The target is a DUF3489 domain-containing protein.

Target sequence: MSDADDRIEIESITSPNHVQRVNRAKYMAMREALLPVLPKTAPGVTVAEAKAALLDHLSPDLFPGGAKAGWWLKAVQLDLEAKGVIARGSAKPVRLYRCA

Starting nanobody, numbered sequentially rather than by an antibody scheme: QVQLVESGGGLVQAGGSLRLSCAASGFTSPIIYMAWYRQAPGKEREWVAAIIIASGPTKYADSVKGRFTISRDNAKNTVYLQMNSLKPEDTAVYYCYVIAGGKYWGQGTQVTVSA

Structure prediction before any mutation:
Amino acid sequence: MSDADDRIEIESITSPNHVQRVNRAKYMAMREALLPVLPKTAPGVTVAEAKAALLDHLSPDLFPGGAKAGWWLKAVQLDLEAKGVIARGSAKPVRLYRCA
Amino acid sequence: QVQLVESGGGLVQAGGSLRLSCAASGFTSPIIYMAWYRQAPGKEREWVAAIIIASGPTKYADSVKGRFTISRDNAKNTVYLQMNSLKPEDTAVYYCYVIAGGKYWGQGTQVTVSA
Repeated sequence: MSDADDRIEIESITSPNHVQRVNRAKYMAMREALLPVLPKTAPGVTVAEAKAALLDHLSPDLFPGGAKAGWWLKAVQLDLEAKGVIARGSAKPVRLYRCA
Repeated sequence: QVQLVESGGGLVQAGGSLRLSCAASGFTSPIIYMAWYRQAPGKEREWVAAIIIASGPTKYADSVKGRFTISRDNAKNTVYLQMNSLKPEDTAVYYCYVIAGGKYWGQGTQVTVSA
């Protein structure tokens, strides 16, 4: 019962039809840290810049010492891209920005 | 050629105020994040306040909310930290921190708050 409430389904823009269930609290903490560091216009900021800026704003209880922040950033990024909340430009390295 | 120059530190009595400045120059990439950190003797460096440039909000550590205000001069790459109602536990070296393509630290300015 509590495991279902503690999990959230995420999608991946790179793996259509694949749905993962991940920890809700960690997903939401990363999402809340990531979105403010992304501009609303292209070309956006690099993933490395976004990661560096959001580290100060991750819950230390959920991400002690920043542990696994890279994995969670990628999981949240791919989910938000699949849902159209954020987008990437065509250039390398990848830059992210918020839609609308 | 990147420079971060902090100023405004000093000795002040508890309950007093100081205003720190951090002037940033020589950056070739856009600045996306500016923050203040502090380090007291024998302790780890800790985050104090930030301006998230991309979306504009300011953020504060719980220990300084309501007493400290971070601000930015739009015409200059300068960030300020107004520190009011200072307490002896605010005694530390204060560092400017900038993200602009890379991570950059200032040399620090000493703030000492006497009882």

Every structure and every effect on binding described here is computed, and none has been measured.

Round 1 introduces Ile99Asp into the starting nanobody, which serves as the first parent. Ile99, in CDR3, lies against Glu49, Ala52 and Ala53 on a target helix. Predicted binding is much weaker, and the variant cannot be placed on the target with confidence. A likely reason is that aspartate removes a nonpolar contact with the two alanines and brings a negative charge close to target Glu49.

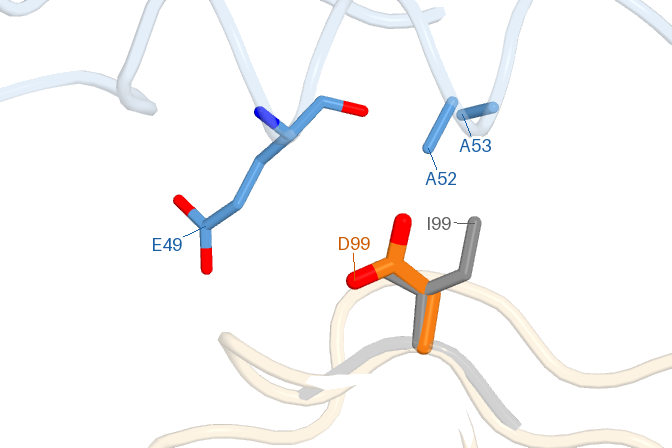
Ile99Asp is overlaid on the parent's pose, with the old side chain in gray, the new one in orange and target Glu49, Ala52 and Ala53 in blue. In every panel, a dashed line is a polar contact in that particular model; the text goes by what most predictions agree on, which may be fewer bonds.

Round 2 combines Tyr33Asp in CDR1 with Ile52Pro in CDR2. Tyr33 contacts target Ala53, Asp56 and His57 and hydrogen bonds to the last two, while Ile52 rests against target Pro36 and Val37. The pair makes predicted binding far weaker, leaving no reliable pose. Charge repulsion from target Asp56 and distortion of CDR2 by proline are both plausible, and their effects cannot be separated.

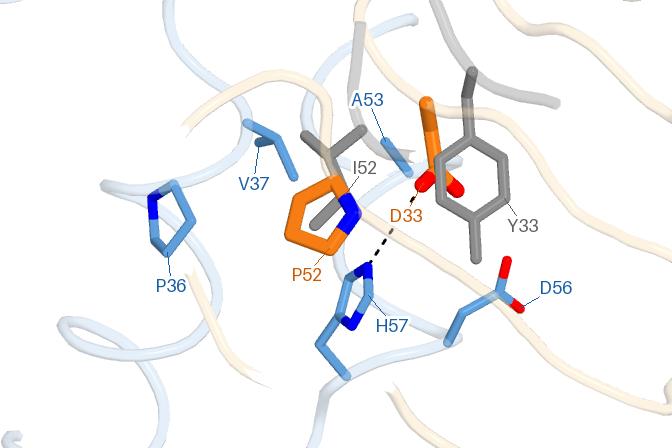
Tyr33Asp and Ile52Pro are shown with target Pro36, Val37, Ala53, Asp56 and His57.

Round 3 tests Tyr33Glu and Ile99Leu. Between them, the original residues cover the target helix from Glu49 to His57. Predicted binding is again much weaker, and the new contacts are uncertain. Replacing an aromatic ring with an acid beside target Asp56 looks the harsher change, although leucine's different branching may also fit poorly.

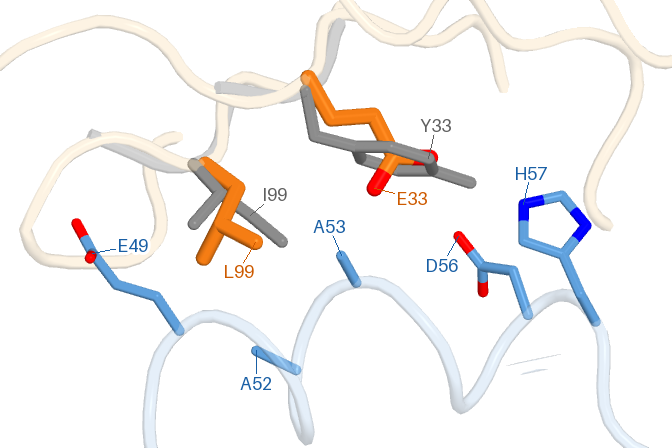
Tyr33Glu and Ile99Leu are overlaid on the parent's pose beside target Glu49, Ala52, Ala53, Asp56 and His57.

In round 4 the only mutation is Ser55Phe, in CDR2. The serine touches target Pro36 and forms a hydrogen bond to its backbone. The variant has weaker predicted binding and no well-defined position on the target. Phenylalanine lacks a hydroxyl and is much larger, so a lost hydrogen bond, crowding or both could be responsible.

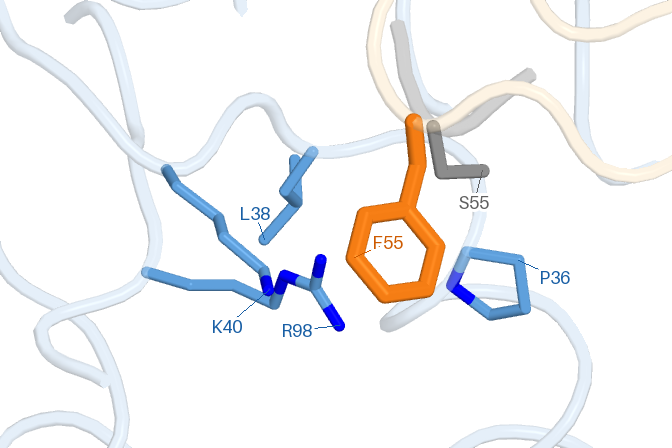
Ser55Phe is shown with target Pro36, Leu38, Lys40 and Arg98.

Round 5 makes three CDR2 mutations: Ala50Pro, Ala54Phe and Ser55Val. Ala50 grazes target His57, Ala54 sits against target Val37 and Pro39, and Ser55 bonds to the backbone of target Pro36. Together they leave predicted binding far weaker, with no dependable model of the complex. The larger side chains may crowd the target around Pro36 to Pro39, and proline may disturb the binder's strand at position 50.

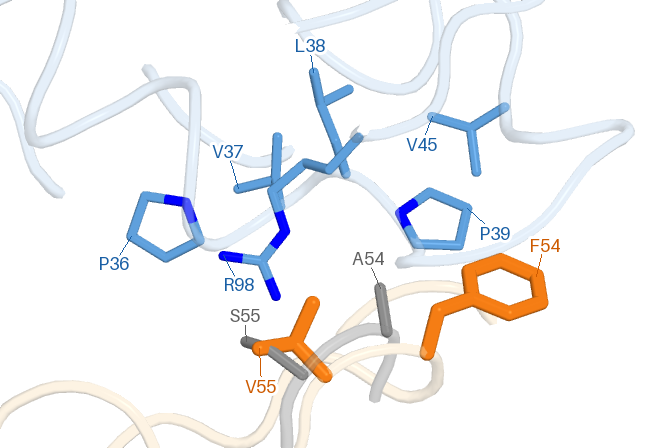
Ala54Phe and Ser55Val appear with target Pro36, Val37, Leu38, Pro39, Val45 and Arg98.

Round 6 pairs Tyr33Ser with Gly101Tyr. Tyr33 bonds to target Asp56 and His57, and Gly101, in CDR3, bonds through its backbone to target Glu49. Predicted binding is much weaker than the parent's, and the docking is uncertain. Serine is probably too short to replace the tyrosine, while a ring at position 101 may disturb the loop's shape.

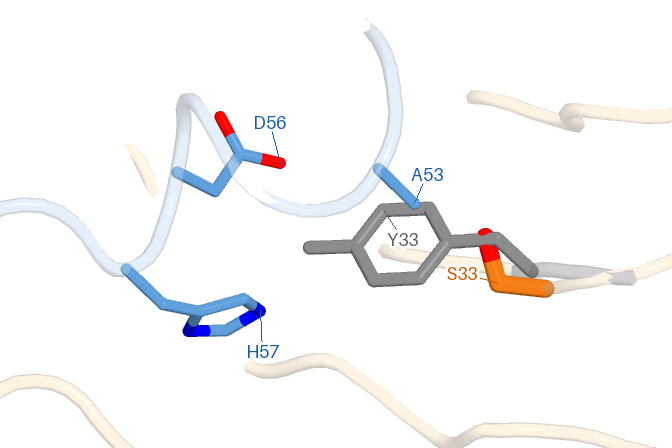
Tyr33Ser is superimposed on the parent's pose near target Ala53, Asp56 and His57.

The mutations in round 7 are Ala54Pro and Tyr97Leu. Ala54 contacts target Val37 and Pro39, whereas Tyr97, at the base of CDR3, only brushes target Asp56. Much weaker predicted binding follows, without a trustworthy pose. Proline could reshape the CDR2 turn, or the tyrosine could have a supporting role that its slight target contact does not reveal.

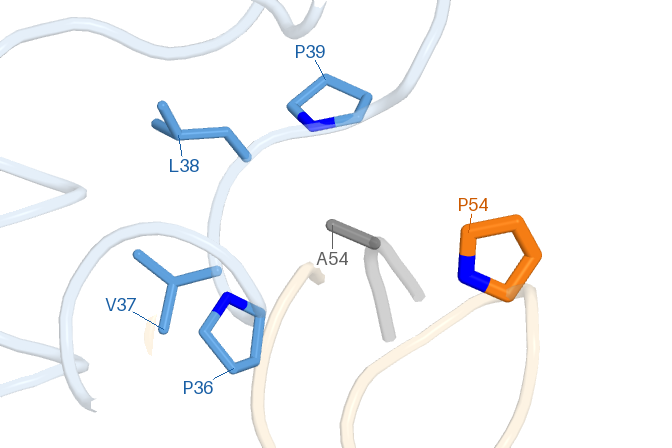
Ala54Pro is overlaid on the parent's pose beside target Pro36, Val37, Leu38 and Pro39.

Round 8 changes neighboring CDR1 residues with Ile32Phe and Tyr33His. Ile32 lies against target Val45 and Glu49, and Tyr33 against target Ala53, Asp56 and His57. Predicted binding becomes far weaker, and no new contacts can be assigned with confidence. Phenylalanine may be too bulky for the isoleucine's place, and histidine, though aromatic, may not reach the tyrosine's bonding partners.

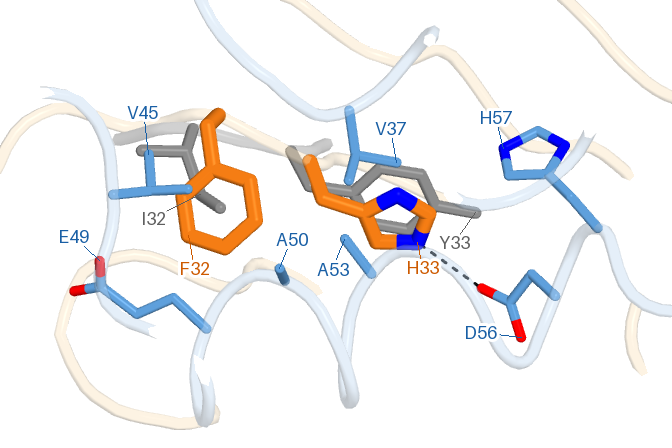
Tyr33His and Ile32Phe are shown with target residues including Val45, Glu49, Ala53, Asp56 and His57.

Round 9 introduces Tyr97Pro and Gly101Ser in CDR3. Tyr97 has marginal contact with target Asp56, and Gly101 makes the backbone bond to target Glu49. The result is weaker predicted binding and an unsettled pose. Both mutations restrict the shapes available to the backbone, so either could alter how CDR3 meets the helix.

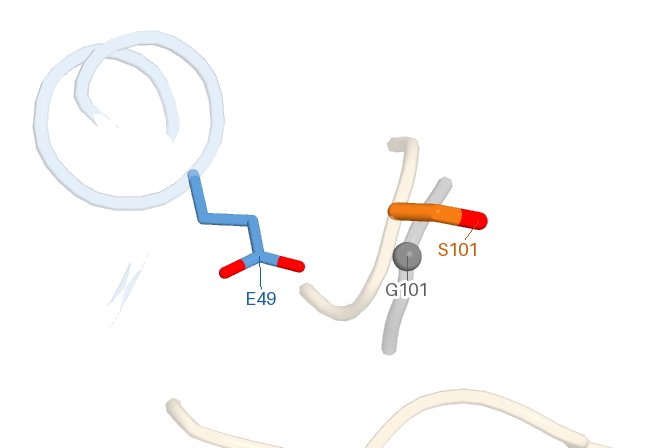
Gly101Ser is shown beside target Glu49.

Round 10 introduces Pro30Ser in CDR1 and Gly102Ser in CDR3. Neither original residue keeps a consistent contact with the target. Predicted binding is stronger, and this variant becomes the parent. Ser30 makes only a glancing contact with target Glu49 and Ser102 has no lasting one, so the contacts do not explain the gain. An effect on loop conformation is possible, from either mutation or both.

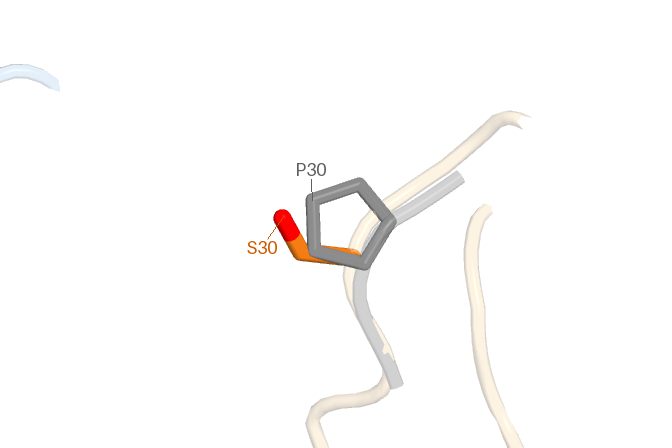
Pro30Ser is shown with no target residue near enough to be drawn.

Round 11 tests Ala100Val on the new parent. Ala100, in CDR3, just reaches target Glu49. With valine, predicted binding is much weaker and the complex is poorly defined. Position 100 lies between binder Ile99 and Gly101, both of which engage the target, so a branched side chain may push these neighbors out of position.

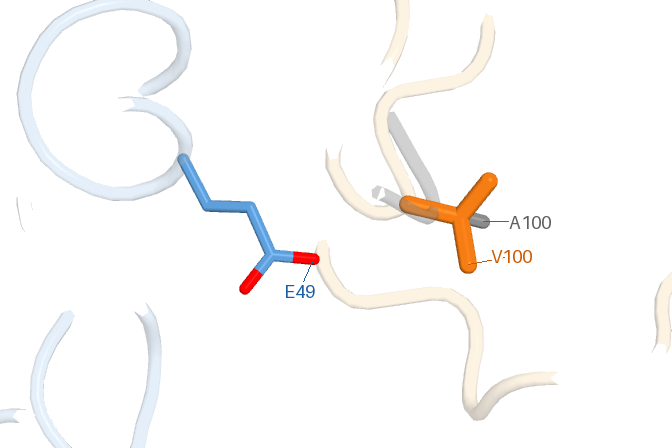
Ala100Val is overlaid on the parent's pose next to target Glu49.

Round 12 combines Tyr33His and Ser55Glu. Tyr33 hydrogen bonds to target Asp56 and His57, and Ser55 to the backbone of target Pro36. This variant's predicted binding is far weaker, and it has no reliable placement. It may lose hydrogen bonds in two places at once, since histidine is shorter than tyrosine and a charged glutamate side chain cannot donate to a backbone carbonyl.

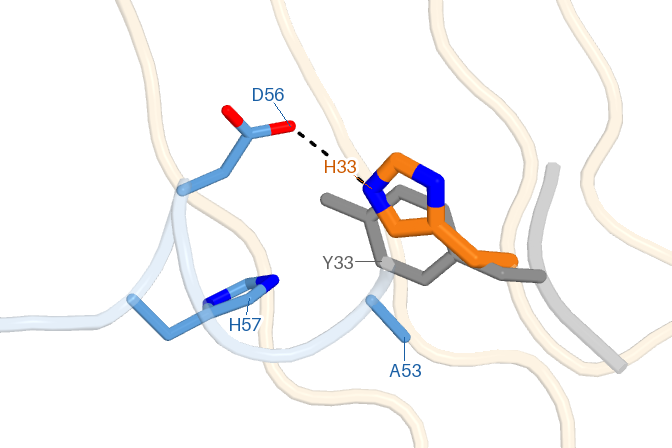
Tyr33His appears with target Ala53, Asp56 and His57.

Round 13 makes the single mutation Pro57Leu in CDR2, where the proline has no persistent target contact. Predicted binding is stronger, and the mutation is carried forward. Binder Leu57 now rests against target Pro36, which suggests that the longer nonpolar side chain covers surface the proline could not reach. The gain comes despite three losses elsewhere: binder Tyr33, Ile52 and Ala54 give up their close contacts with target Asp56, His57 and Leu38, respectively.

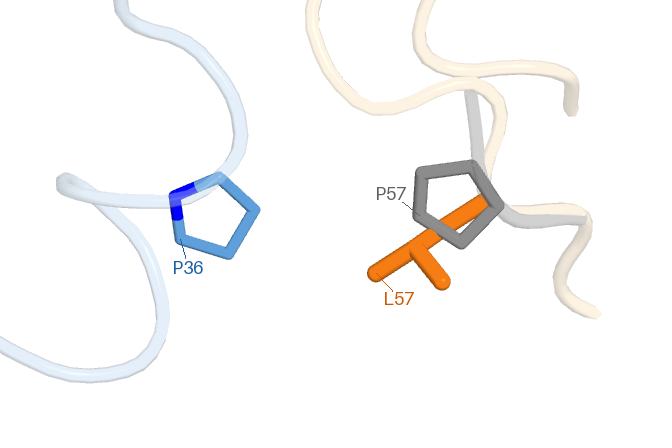
Pro57Leu is shown beside target Pro36.

Round 14 applies Ile52Val, Ser55Ala and Ala100Leu. In this parent, Ile52 contacts target Val37, Ser55 bonds to the backbone of target Pro36, and Ala100 grazes target Glu49. Predicted binding is much weaker, and no convincing pose emerges. The CDR2 mutations trim nonpolar surface and remove a hydroxyl, while extra bulk at position 100 may act as it seems to in round 11. Any of the three could contribute.

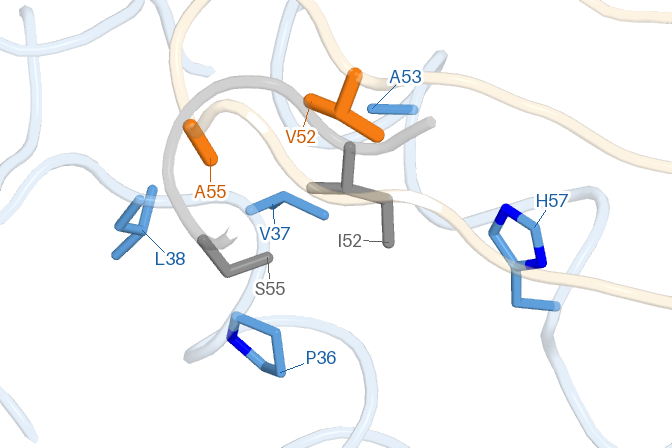
Ile52Val and Ser55Ala are shown with target Pro36, Val37, Leu38, Ala53 and His57.

Round 15 brings together Tyr33Leu, Ile52Phe and Gly101Asn. Tyr33 now contacts target Ala53 and His57 and bonds to the histidine, Ile52 touches target Val37, and Gly101 bonds to target Glu49. The combination gives far weaker predicted binding and leaves the interface unresolved. Possible causes are the missing tyrosine hydroxyl, an oversized ring at position 52 and the loss of glycine's flexibility.

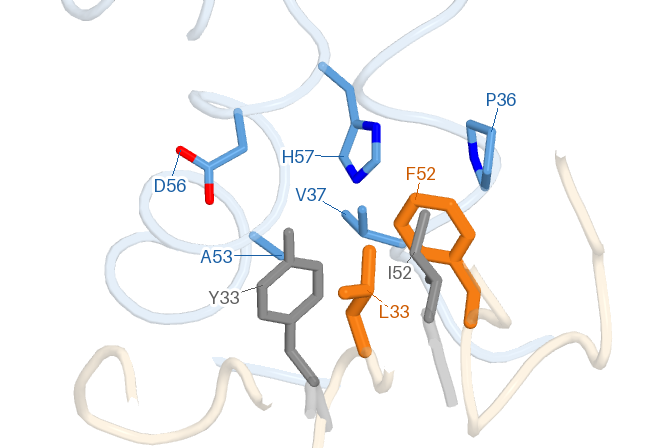
Ile52Phe and Tyr33Leu appear with target Pro36, Val37, Ala53, Asp56 and His57.

In round 16 the mutations are Ile32Thr, Tyr33Glu and Gly101Ala. Ile32 contacts target Val45 and Glu49, Tyr33 contacts target Ala53 and His57, and Gly101 holds target Glu49 through its backbone. Once more predicted binding is much weaker, with no secure pose. The CDR1 mutations make a largely nonpolar patch more polar and add an acid opposite an acidic helix, which probably hurts, though Ala101 may share the responsibility.

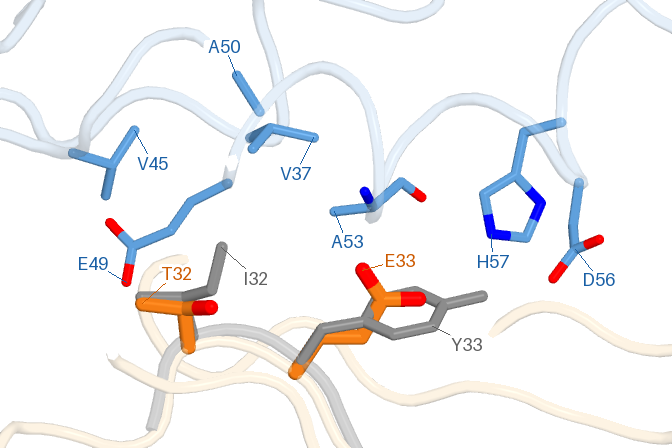
Tyr33Glu and Ile32Thr are superimposed on the parent's pose near target residues including Val45, Glu49, Ala53, Asp56 and His57.

Round 17 tests Gly101Ser alone, at the residue whose backbone bonds to target Glu49. Predicted binding is far weaker. Ser101 only brushes that glutamate, and the hydrogen bond is gone. Glycine probably permits a backbone shape or a close approach that even a small side chain prevents. This fits the losses in all the earlier variants that replace Gly101, although each of those carries other mutations.

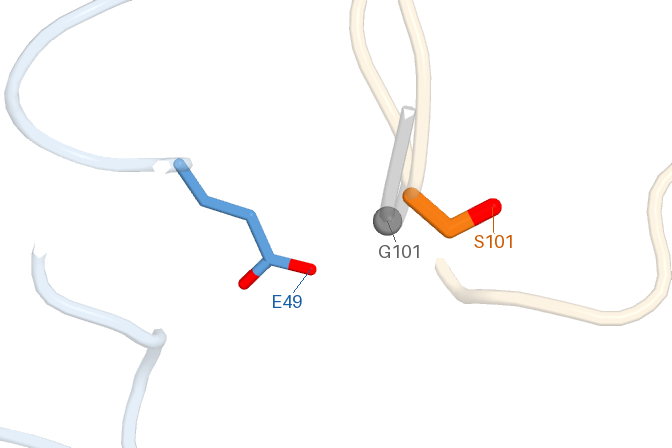
Gly101Ser is shown with target Glu49.

Round 18 makes three CDR2 mutations: Ala50Ser, Ile52Leu and Gly56Ser. Ala50 lightly touches target His57, Ile52 contacts target Val37, and Gly56 has no regular target contact. Predicted binding is stronger, and all three pass into the parent. Ser50 hydrogen bonds to target Asp56, Leu52 spans target Pro36, Val37, Ala53 and His57, and binder Ser56 still lacks a steady partner.

The surrounding contacts also shift. Target Asp56 regains close contact with binder Tyr33 and bonds to framework Trp47 in place of framework Tyr37. Target His57 gains contact with binder Leu57 but loses its bond to Tyr33 and its contact with Trp47. The added hydroxyl and the leucine's broader fit are both plausible sources of the gain, but neither is tested alone.

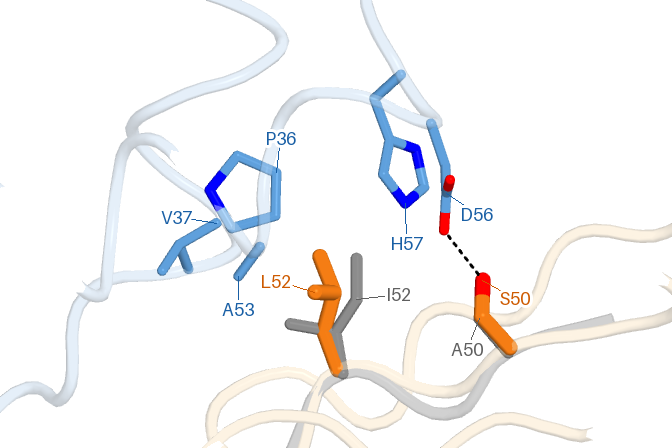
Ile52Leu and Ala50Ser are shown with target Pro36, Val37, Ala53, Asp56 and His57.

Round 19 introduces Ile53Val in CDR2, where the isoleucine makes no sustained contact with the target. Predicted binding is essentially unchanged, and the parent is retained. Valine makes no sustained contact either, so the lost carbon probably matters little to the interface.

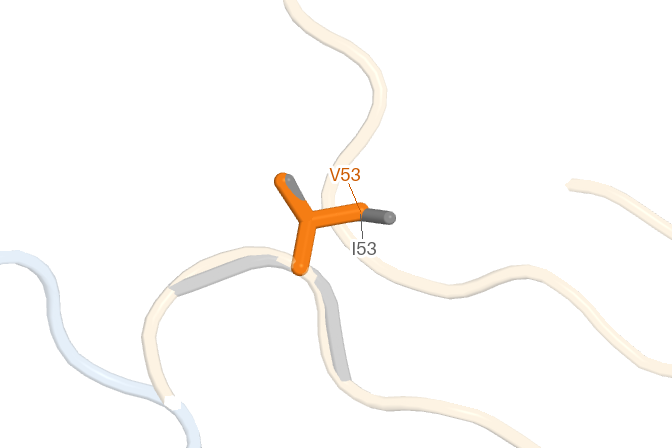
Ile53Val is shown with no target residue close enough to be included.

The best design is the variant from round 18, which carries Pro30Ser, Ala50Ser, Ile52Leu, Gly56Ser, Pro57Leu and Gly102Ser. Its predicted binding is much stronger than that of the starting nanobody, and its interface is modelled with moderate confidence.

Final sequence: QVQLVESGGGLVQAGGSLRLSCAASGFTSSIIYMAWYRQAPGKEREWVASILIASSLTKYADSVKGRFTISRDNAKNTVYLQMNSLKPEDTAVYYCYVIAGSKYWGQGTQVTVSA

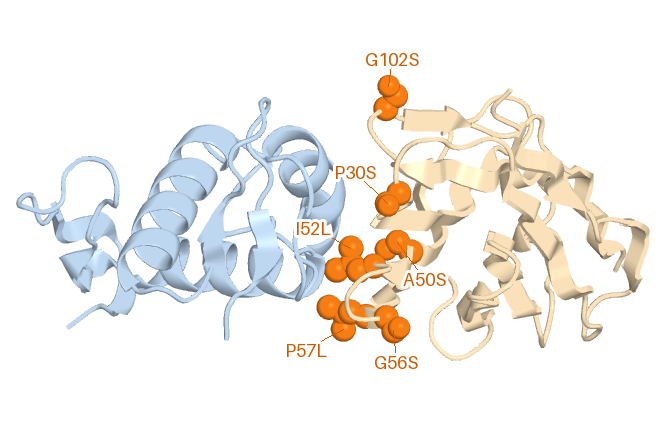
The final complex is shown with the target in pale blue, the binder in pale orange and the side chains that differ from the start as orange spheres.

The predictions favor a binder that covers the target's nonpolar surface with medium-sized aliphatic side chains. Leu52 bridges target Pro36 and Val37 to Ala53 and His57, and Leu57 adds contact with target Pro36 and His57. Pro57Leu is the only gain traced to a single mutation. Binder Ile99 covers target Glu49, Ala52 and Ala53, Ile32 meets target Val45 and Glu49, and the small Ala54 fits against target Pro39.

For the target's polar groups, the predictions favor neutral hydrogen bond donors. Binder Tyr33, Trp47 and Ser50 all bond to target Asp56, with binder Lys59 lying against that aspartate and target His57. The small, polar Ser55 bonds to the backbone of target Pro36, and the backbone of Gly101 bonds to target Glu49.

The clearest things to avoid, each predicted to weaken binding on its own, are aspartate at binder position 99, phenylalanine at 55, valine at 100 and serine at 101. These argue for keeping acids away from target Glu49, keeping positions 55 and 100 small, and retaining glycine at 101. Every variant that replaces Tyr33 or introduces a proline also has weaker predicted binding, although that evidence comes only from combined mutations.